Mutating a nanobody against a cyanobacterial DUF2288 protein

The surface this nanobody covers spans helices, strands and loops, with hydrophobic side chains lying among charged and polar ones. It belongs to a DUF2288 domain-containing protein from Cyanobacteriota.

The target sequence: MGNIHEQLLEELAEVEWSDLIPHAQRDALIVVSDSLNLIEVAEAIAGDRVAQVQNWIGEKLLEKPTQEQLSDWNSHPDNLFNTLIVQPFVLIQAVV

The starting nanobody: ELQLVESGGGLVQAGGSLTVSCAASGDISGALWVGWSRQAPGKERELVAEIWGKSLIEYADTVKGRFTISRDNAKNTLYLQMNSLKPEDTAMYYCAATYESNLDGSERHWGQGTQVTVSG

The predicted pose of the binder on its target:
């Protein structure tokens, strides 16, 4: 139980948007594309794999929430997200 | 209260280079996001470059490869180095930072801007 991958698997949580609102208010959310593995992204950020993370940002696979997304989610506060905290950020990925 | 003051704007010929600076009155190393946006007359403000946390960087597609954002934490100063300038880069350039606040939530702070005009 000592490696970062196993720790992140244990911390992975499915949460409602209503529980994420405080993190949105502090502007800490990063939206992870459904084409990426959330644990892999969290590992890369936590491990300072800057080149890999920079590539995802450049491809728009990691983004700050748009105003349209926030408006939609605020109207549906029971929408579910897979969530991982990698300080100072909170990574979210919509549950389909 | 955090103050952000931009400087270094001016008139430059197309193809030239210019560096703009943003001096912060508070510690910018703790910002969630710190970066540059620009607004040309009659257009909406657009992101130019932004540092995410410590070292991750987002660039607008229109400036990739030409502009470089950097931060000097010891001087509380954010920089934007602009190379290969084009007339369409003409805009007011604004520094911005977002901090977590336990009392009021996060708050985005803006400077007053510095004008960059590219003739050419």

Every structure and binding effect here is a computed estimate, presumably sensible but never measured. Each step mutates the incumbent, the best design so far. Residues are numbered sequentially along each chain, without an antibody numbering scheme.

1. What does L56I/I57F do in CDR2? The binder's L56 rests on target V53 and I57, while its own I57 makes a backbone hydrogen bond to target Q54. Predicted affinity is about level, so the incumbent stays. I56 keeps only the V53 contact and F57 lies against Q54. Binder S55 gains a hydrogen bond to target D48 as binder K64 loses one to target G58, so the changes may cancel.

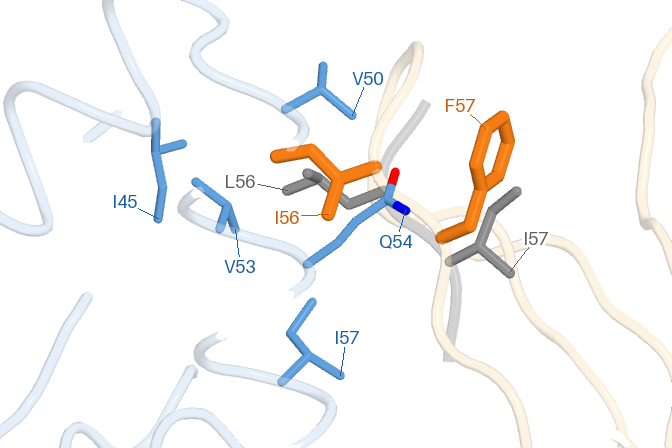
L56I/I57F beside target V53, Q54 and I57, with old side chains gray, new ones orange and target residues blue. In every panel, a dashed line is a polar contact in that particular model; the text follows the consensus of the predictions, so the two can differ.

2. How does L32V/R108K fare? L32 in CDR1 touches target P88, and R108 in CDR3 sits near the similarly charged target K64. The predicted loss is large. The nanobody can no longer be placed reliably, and neither mutation can be blamed alone.

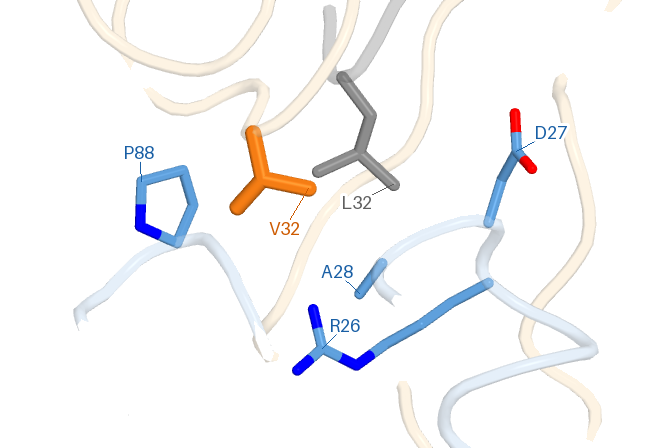
L32V near target D27, A28 and P88.

3. What about L32F, which puts a ring in place of the leucine against target P88? Predicted affinity is far lower, and the binding geometry becomes uncertain. Since valine also appears in a losing variant, leucine's particular shape may matter.

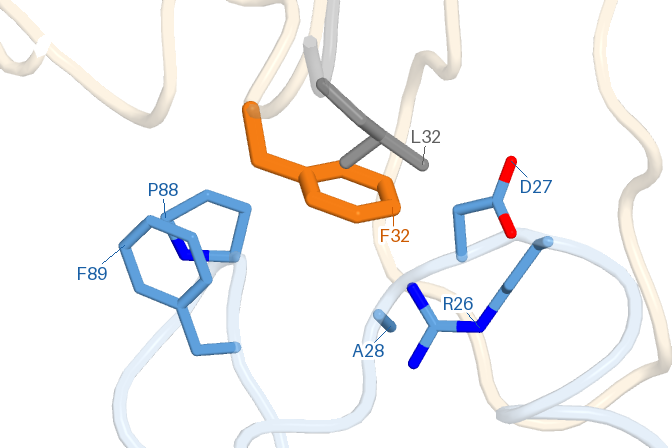
L32F near target A28, P88 and F89.

4. What follows from W52R? This CDR2 tryptophan lies across target I30, I57, L62 and E63. The result is a large predicted loss, with no dependable model of the complex. A charged, flexible arginine probably cannot replace a broad ring on this mostly hydrophobic patch.

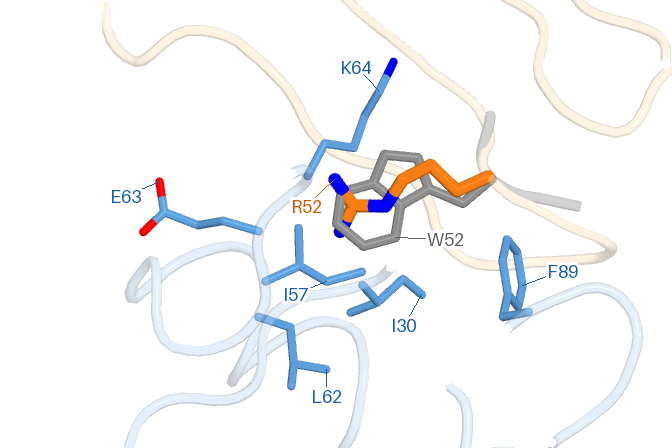
W52R overlaid on the earlier pose, with target I30, I57, L62 and E63.

5. Does I57Q matter, when the binder's isoleucine bonds to target Q54 through its backbone? Predicted affinity drops steeply, and no convincing complex emerges. Glutamine offers the same backbone, so the contact does not explain this.

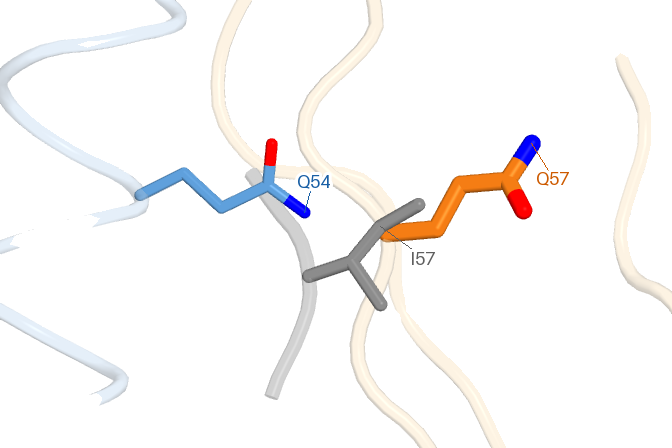
I57Q beside target Q54.

6. What happens with L56S, at the leucine touching target V53 and I57? A large predicted loss follows, leaving the nanobody's placement unresolved. Serine is probably too small and polar to cover these helix side chains.

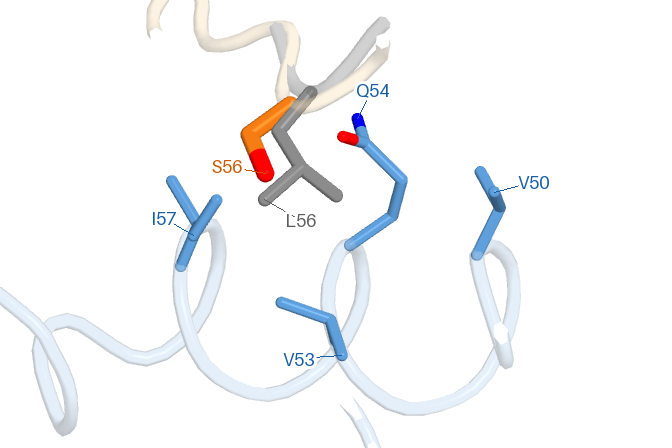
L56S overlaid on the earlier pose, with target V50, V53 and I57.

7. How does S106A play out in CDR3? The serine leans on target R26 and bonds to the backbone of target Q25 through both its backbone and its hydroxyl. Predicted affinity is higher, making this the incumbent. A106 keeps the backbone bond and the R26 contact, and binder W33 now reaches target I30. The hydroxyl seems dispensable, perhaps because its bond does not repay the cost of shedding water.

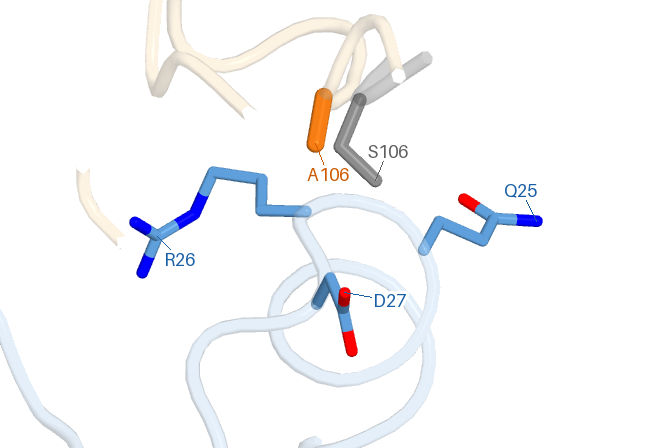
S106A beside target Q25, R26 and D27.

8. What is the effect of W33E? This CDR1 tryptophan hydrogen-bonds to target D27 and fits against D27, I30, K64 and F89. Predicted affinity is much lower. E33 forms a salt bridge with target K64, but binder E50 loses its own. The missing ring and a negative charge next to D27 are likely costs too.

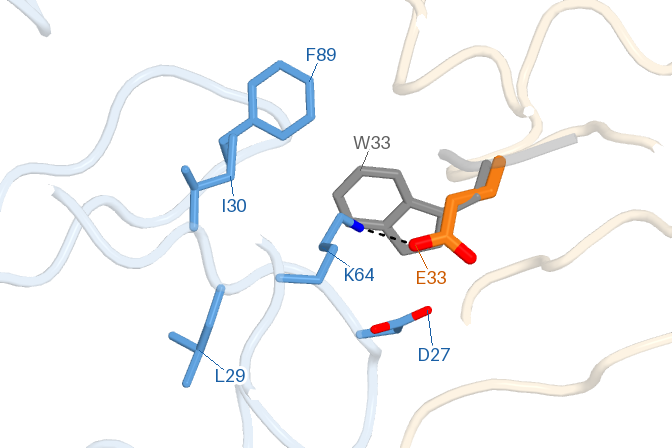
W33E among target D27, I30, K64 and F89.

9. What comes of L56F, where the leucine now contacts target V53, Q54 and I57? It brings a large predicted gain and joins A106 in the incumbent. F56 reaches target I45, D48, V50 and V53, and binder S55 hydrogen-bonds to D48. The ring appears to fill this largely hydrophobic site better, even though binder L32 gives up target P88 and F89.

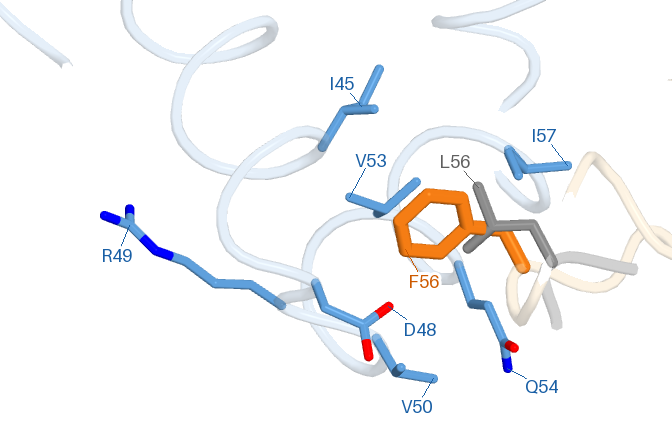
L56F among target I45, D48, V50 and V53.

10. Where does W33K/F56S lead? W33 meets target D27, K64 and F89, while F56 covers the site around target V50. The predicted loss is severe, with no trustworthy arrangement of the two proteins. Removing both rings probably strips away too much packing, though their shares cannot be separated here.

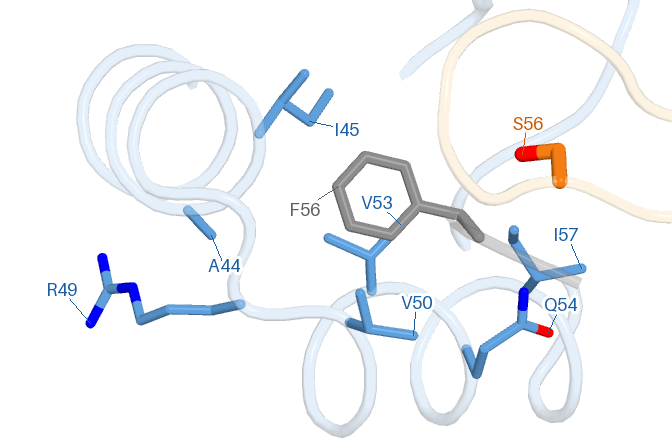
F56S near target I45, V50 and V53.

11. How about G53A/S55P in CDR2? G53 only grazes target F89, and S55 hydrogen-bonds to target D48. Predicted affinity falls sharply. A53 meets target P88, but proline cannot keep the D48 bond, and binder W52 leaves target L62 and E63. Both mutations restrict the backbone, so either may distort the loop.

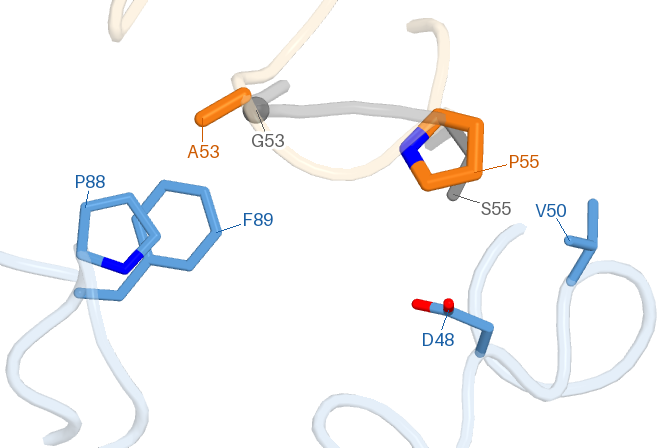
G53A/S55P with target D48, V50, P88 and F89.

12. What does F56K do, replacing the ring on target I45, D48, V50 and V53? It gives a large predicted loss and no reliable binding mode. Lysine could in principle pair with D48, but the hydrophobic neighbors seem to count for more.

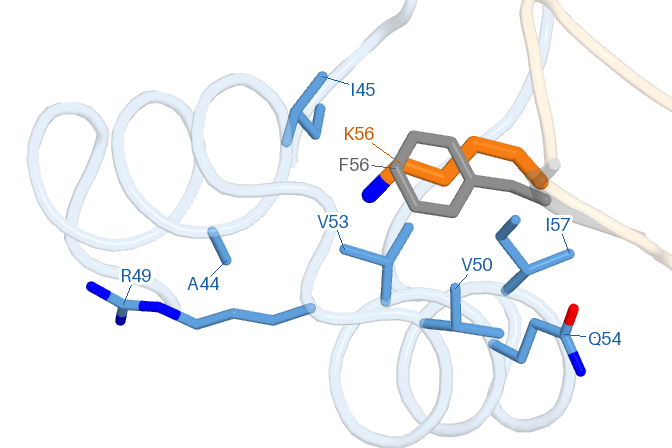
F56K overlaid on the earlier pose, with target I45, V50 and V53.

13. What results from I57H/A106W? Binder I57 and A106 make backbone bonds to target Q54 and Q25 respectively, and A106 also touches target R26. Predicted affinity is far lower, and the modelled complex is too uncertain to read. Tryptophan may crowd its site, but step 5 suggests that replacing the isoleucine could suffice.

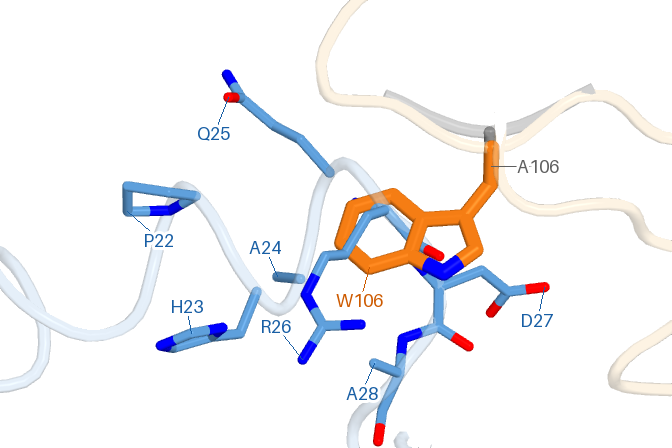
A106W overlaid on the earlier pose, with target Q25, R26 and D27.

14. How does W33H compare, putting a smaller ring where tryptophan meets target D27, K64 and F89? It is a predicted loss. H33 keeps the bond to D27's backbone and still touches D27 and K64, but loses the bond to D27's side chain and the F89 contact. Histidine apparently does only part of tryptophan's job.

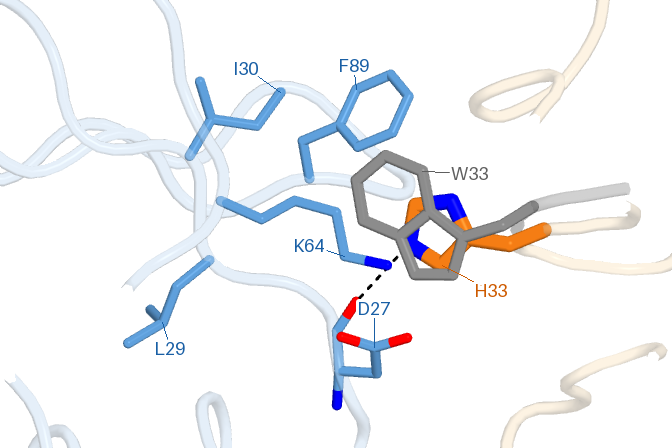
W33H among target D27, K64 and F89.

15. What does D104G/G105T change in CDR3? Both residues brush target Q25, and G105 also skims R26. There is a predicted gain, and both mutations enter the incumbent. The new residues remain in only light contact, with G104 now also near target P22 and R26, so the contacts offer no clear explanation. A more favorable loop shape is one possibility.

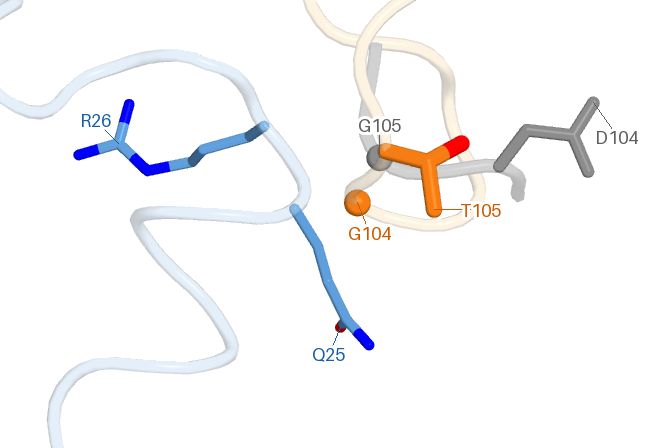
D104G/G105T near target Q25 and R26, with the old binder overlaid on the new pose.

16. What does F56S do by itself, at the ring covering target I45, D48, V50 and V53? Predicted affinity plunges, and the nanobody has no well-defined position. This matches step 6 and supports a need for hydrophobic bulk here.

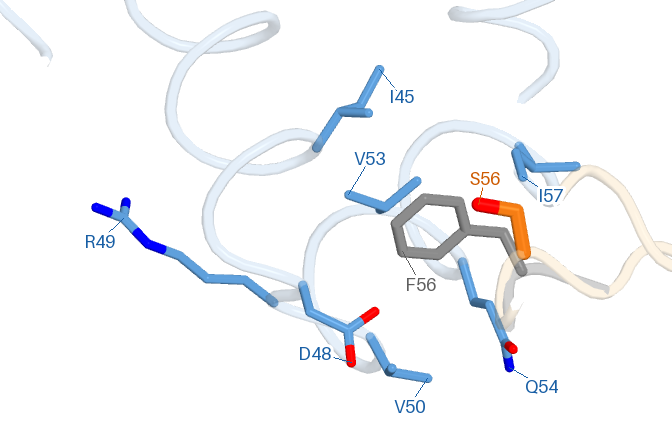
F56S overlaid on the earlier pose, with target I45, D48, V50 and V53.

17. How does G53L/I57Y turn out? G53 scarcely reaches target F89, and binder I57 has its backbone bond to target Q54. The pair produces a large predicted loss. L53 presses on target P88 and F89, and Y57 keeps the bond while adding packing, but binder F56 loses target D48. As in step 11, replacing glycine may strain the loop, though neither step isolates it.

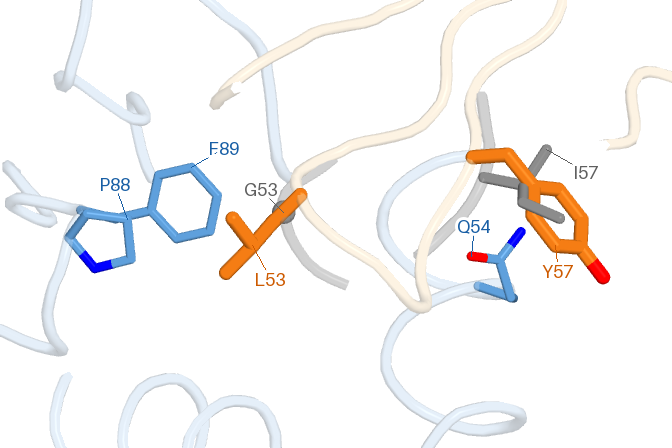
G53L/I57Y with target Q54, P88 and F89.

18. What about E50W/F56Y? E50 forms a salt bridge with target K64, and F56 sits on target I45, D48, V50 and V53. Predicted affinity is much lower. W50 touches K64 without pairing its charge, Y56 shifts from I45 and D48 toward target I57, and binder S55 loses its D48 bond. Either the lost charge or the added hydroxyl could be responsible.

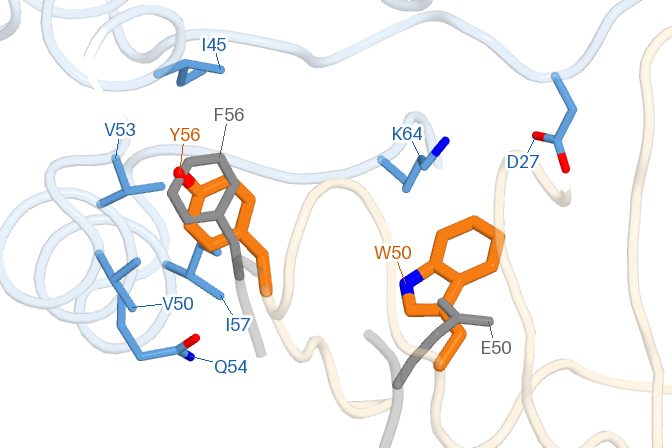
E50W/F56Y with target V50, V53, I57 and K64.

19. What happens with S55R/E100R? S55 hydrogen-bonds to target D48, and E100 in CDR3 forms a salt bridge with target R26. The predicted loss is large. R55 pairs with D48 and binder R108 with target D27, but R100 puts a positive charge beside R26, and binder F56 slips off D48. The repulsion may outweigh the new bridges, though neither mutation is tested alone.

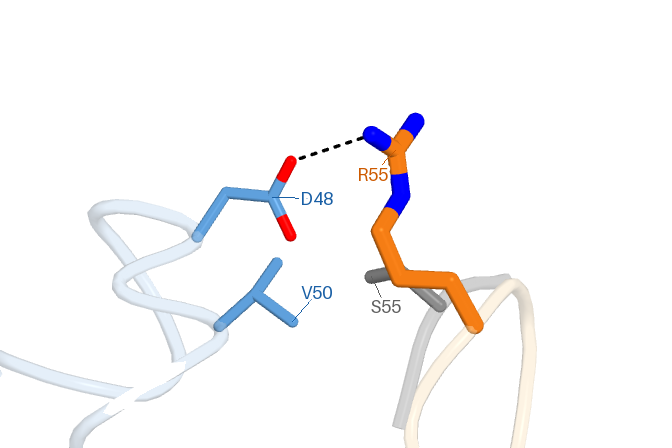
S55R beside target D48 and V50.

The best design overall is the incumbent from step 15, carrying L56F/D104G/G105T/S106A. Its predicted affinity is far higher than the starting nanobody's, and its interface is modelled with confidence.

Its sequence: ELQLVESGGGLVQAGGSLTVSCAASGDISGALWVGWSRQAPGKERELVAEIWGKSFIEYADTVKGRFTISRDNAKNTLYLQMNSLKPEDTAMYYCAATYESNLGTAERHWGQGTQVTVSG

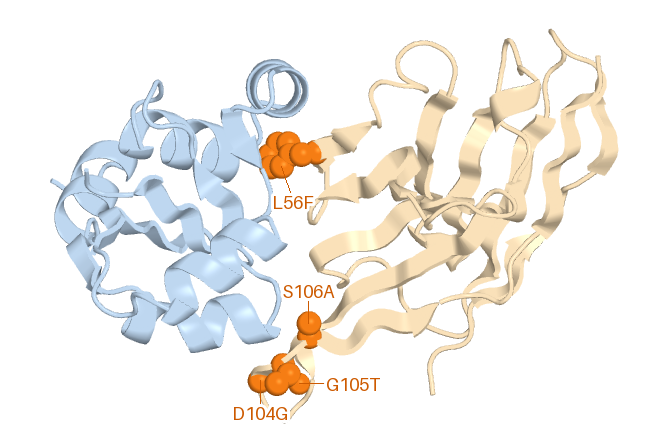
The final complex, with the target pale blue, the binder pale orange and side chains that differ from the start as orange spheres.

The predictions favor a binder built around aromatic side chains: W33 against target D27, K64 and F89, W52 across target I30, I57, L62 and E63, and F56 on target I45, D48, V50 and V53. Around them, the best design keeps complementary polar partners, with binder E50 facing target K64, E100 facing target R26, and S55 bonded to target D48, although these are only varied in pairs of mutations. In CDR3, the predictions prefer alanine at 106, with its backbone bonded to target Q25, and G104 and T105 together.

They also favor leaving binder L32, G53 and I57 as they are. The changes to avoid are serine or lysine at 56, smaller or charged replacements for the interface tryptophans, and probably anything that stiffens CDR2 or introduces a like charge beside target R26 or D27.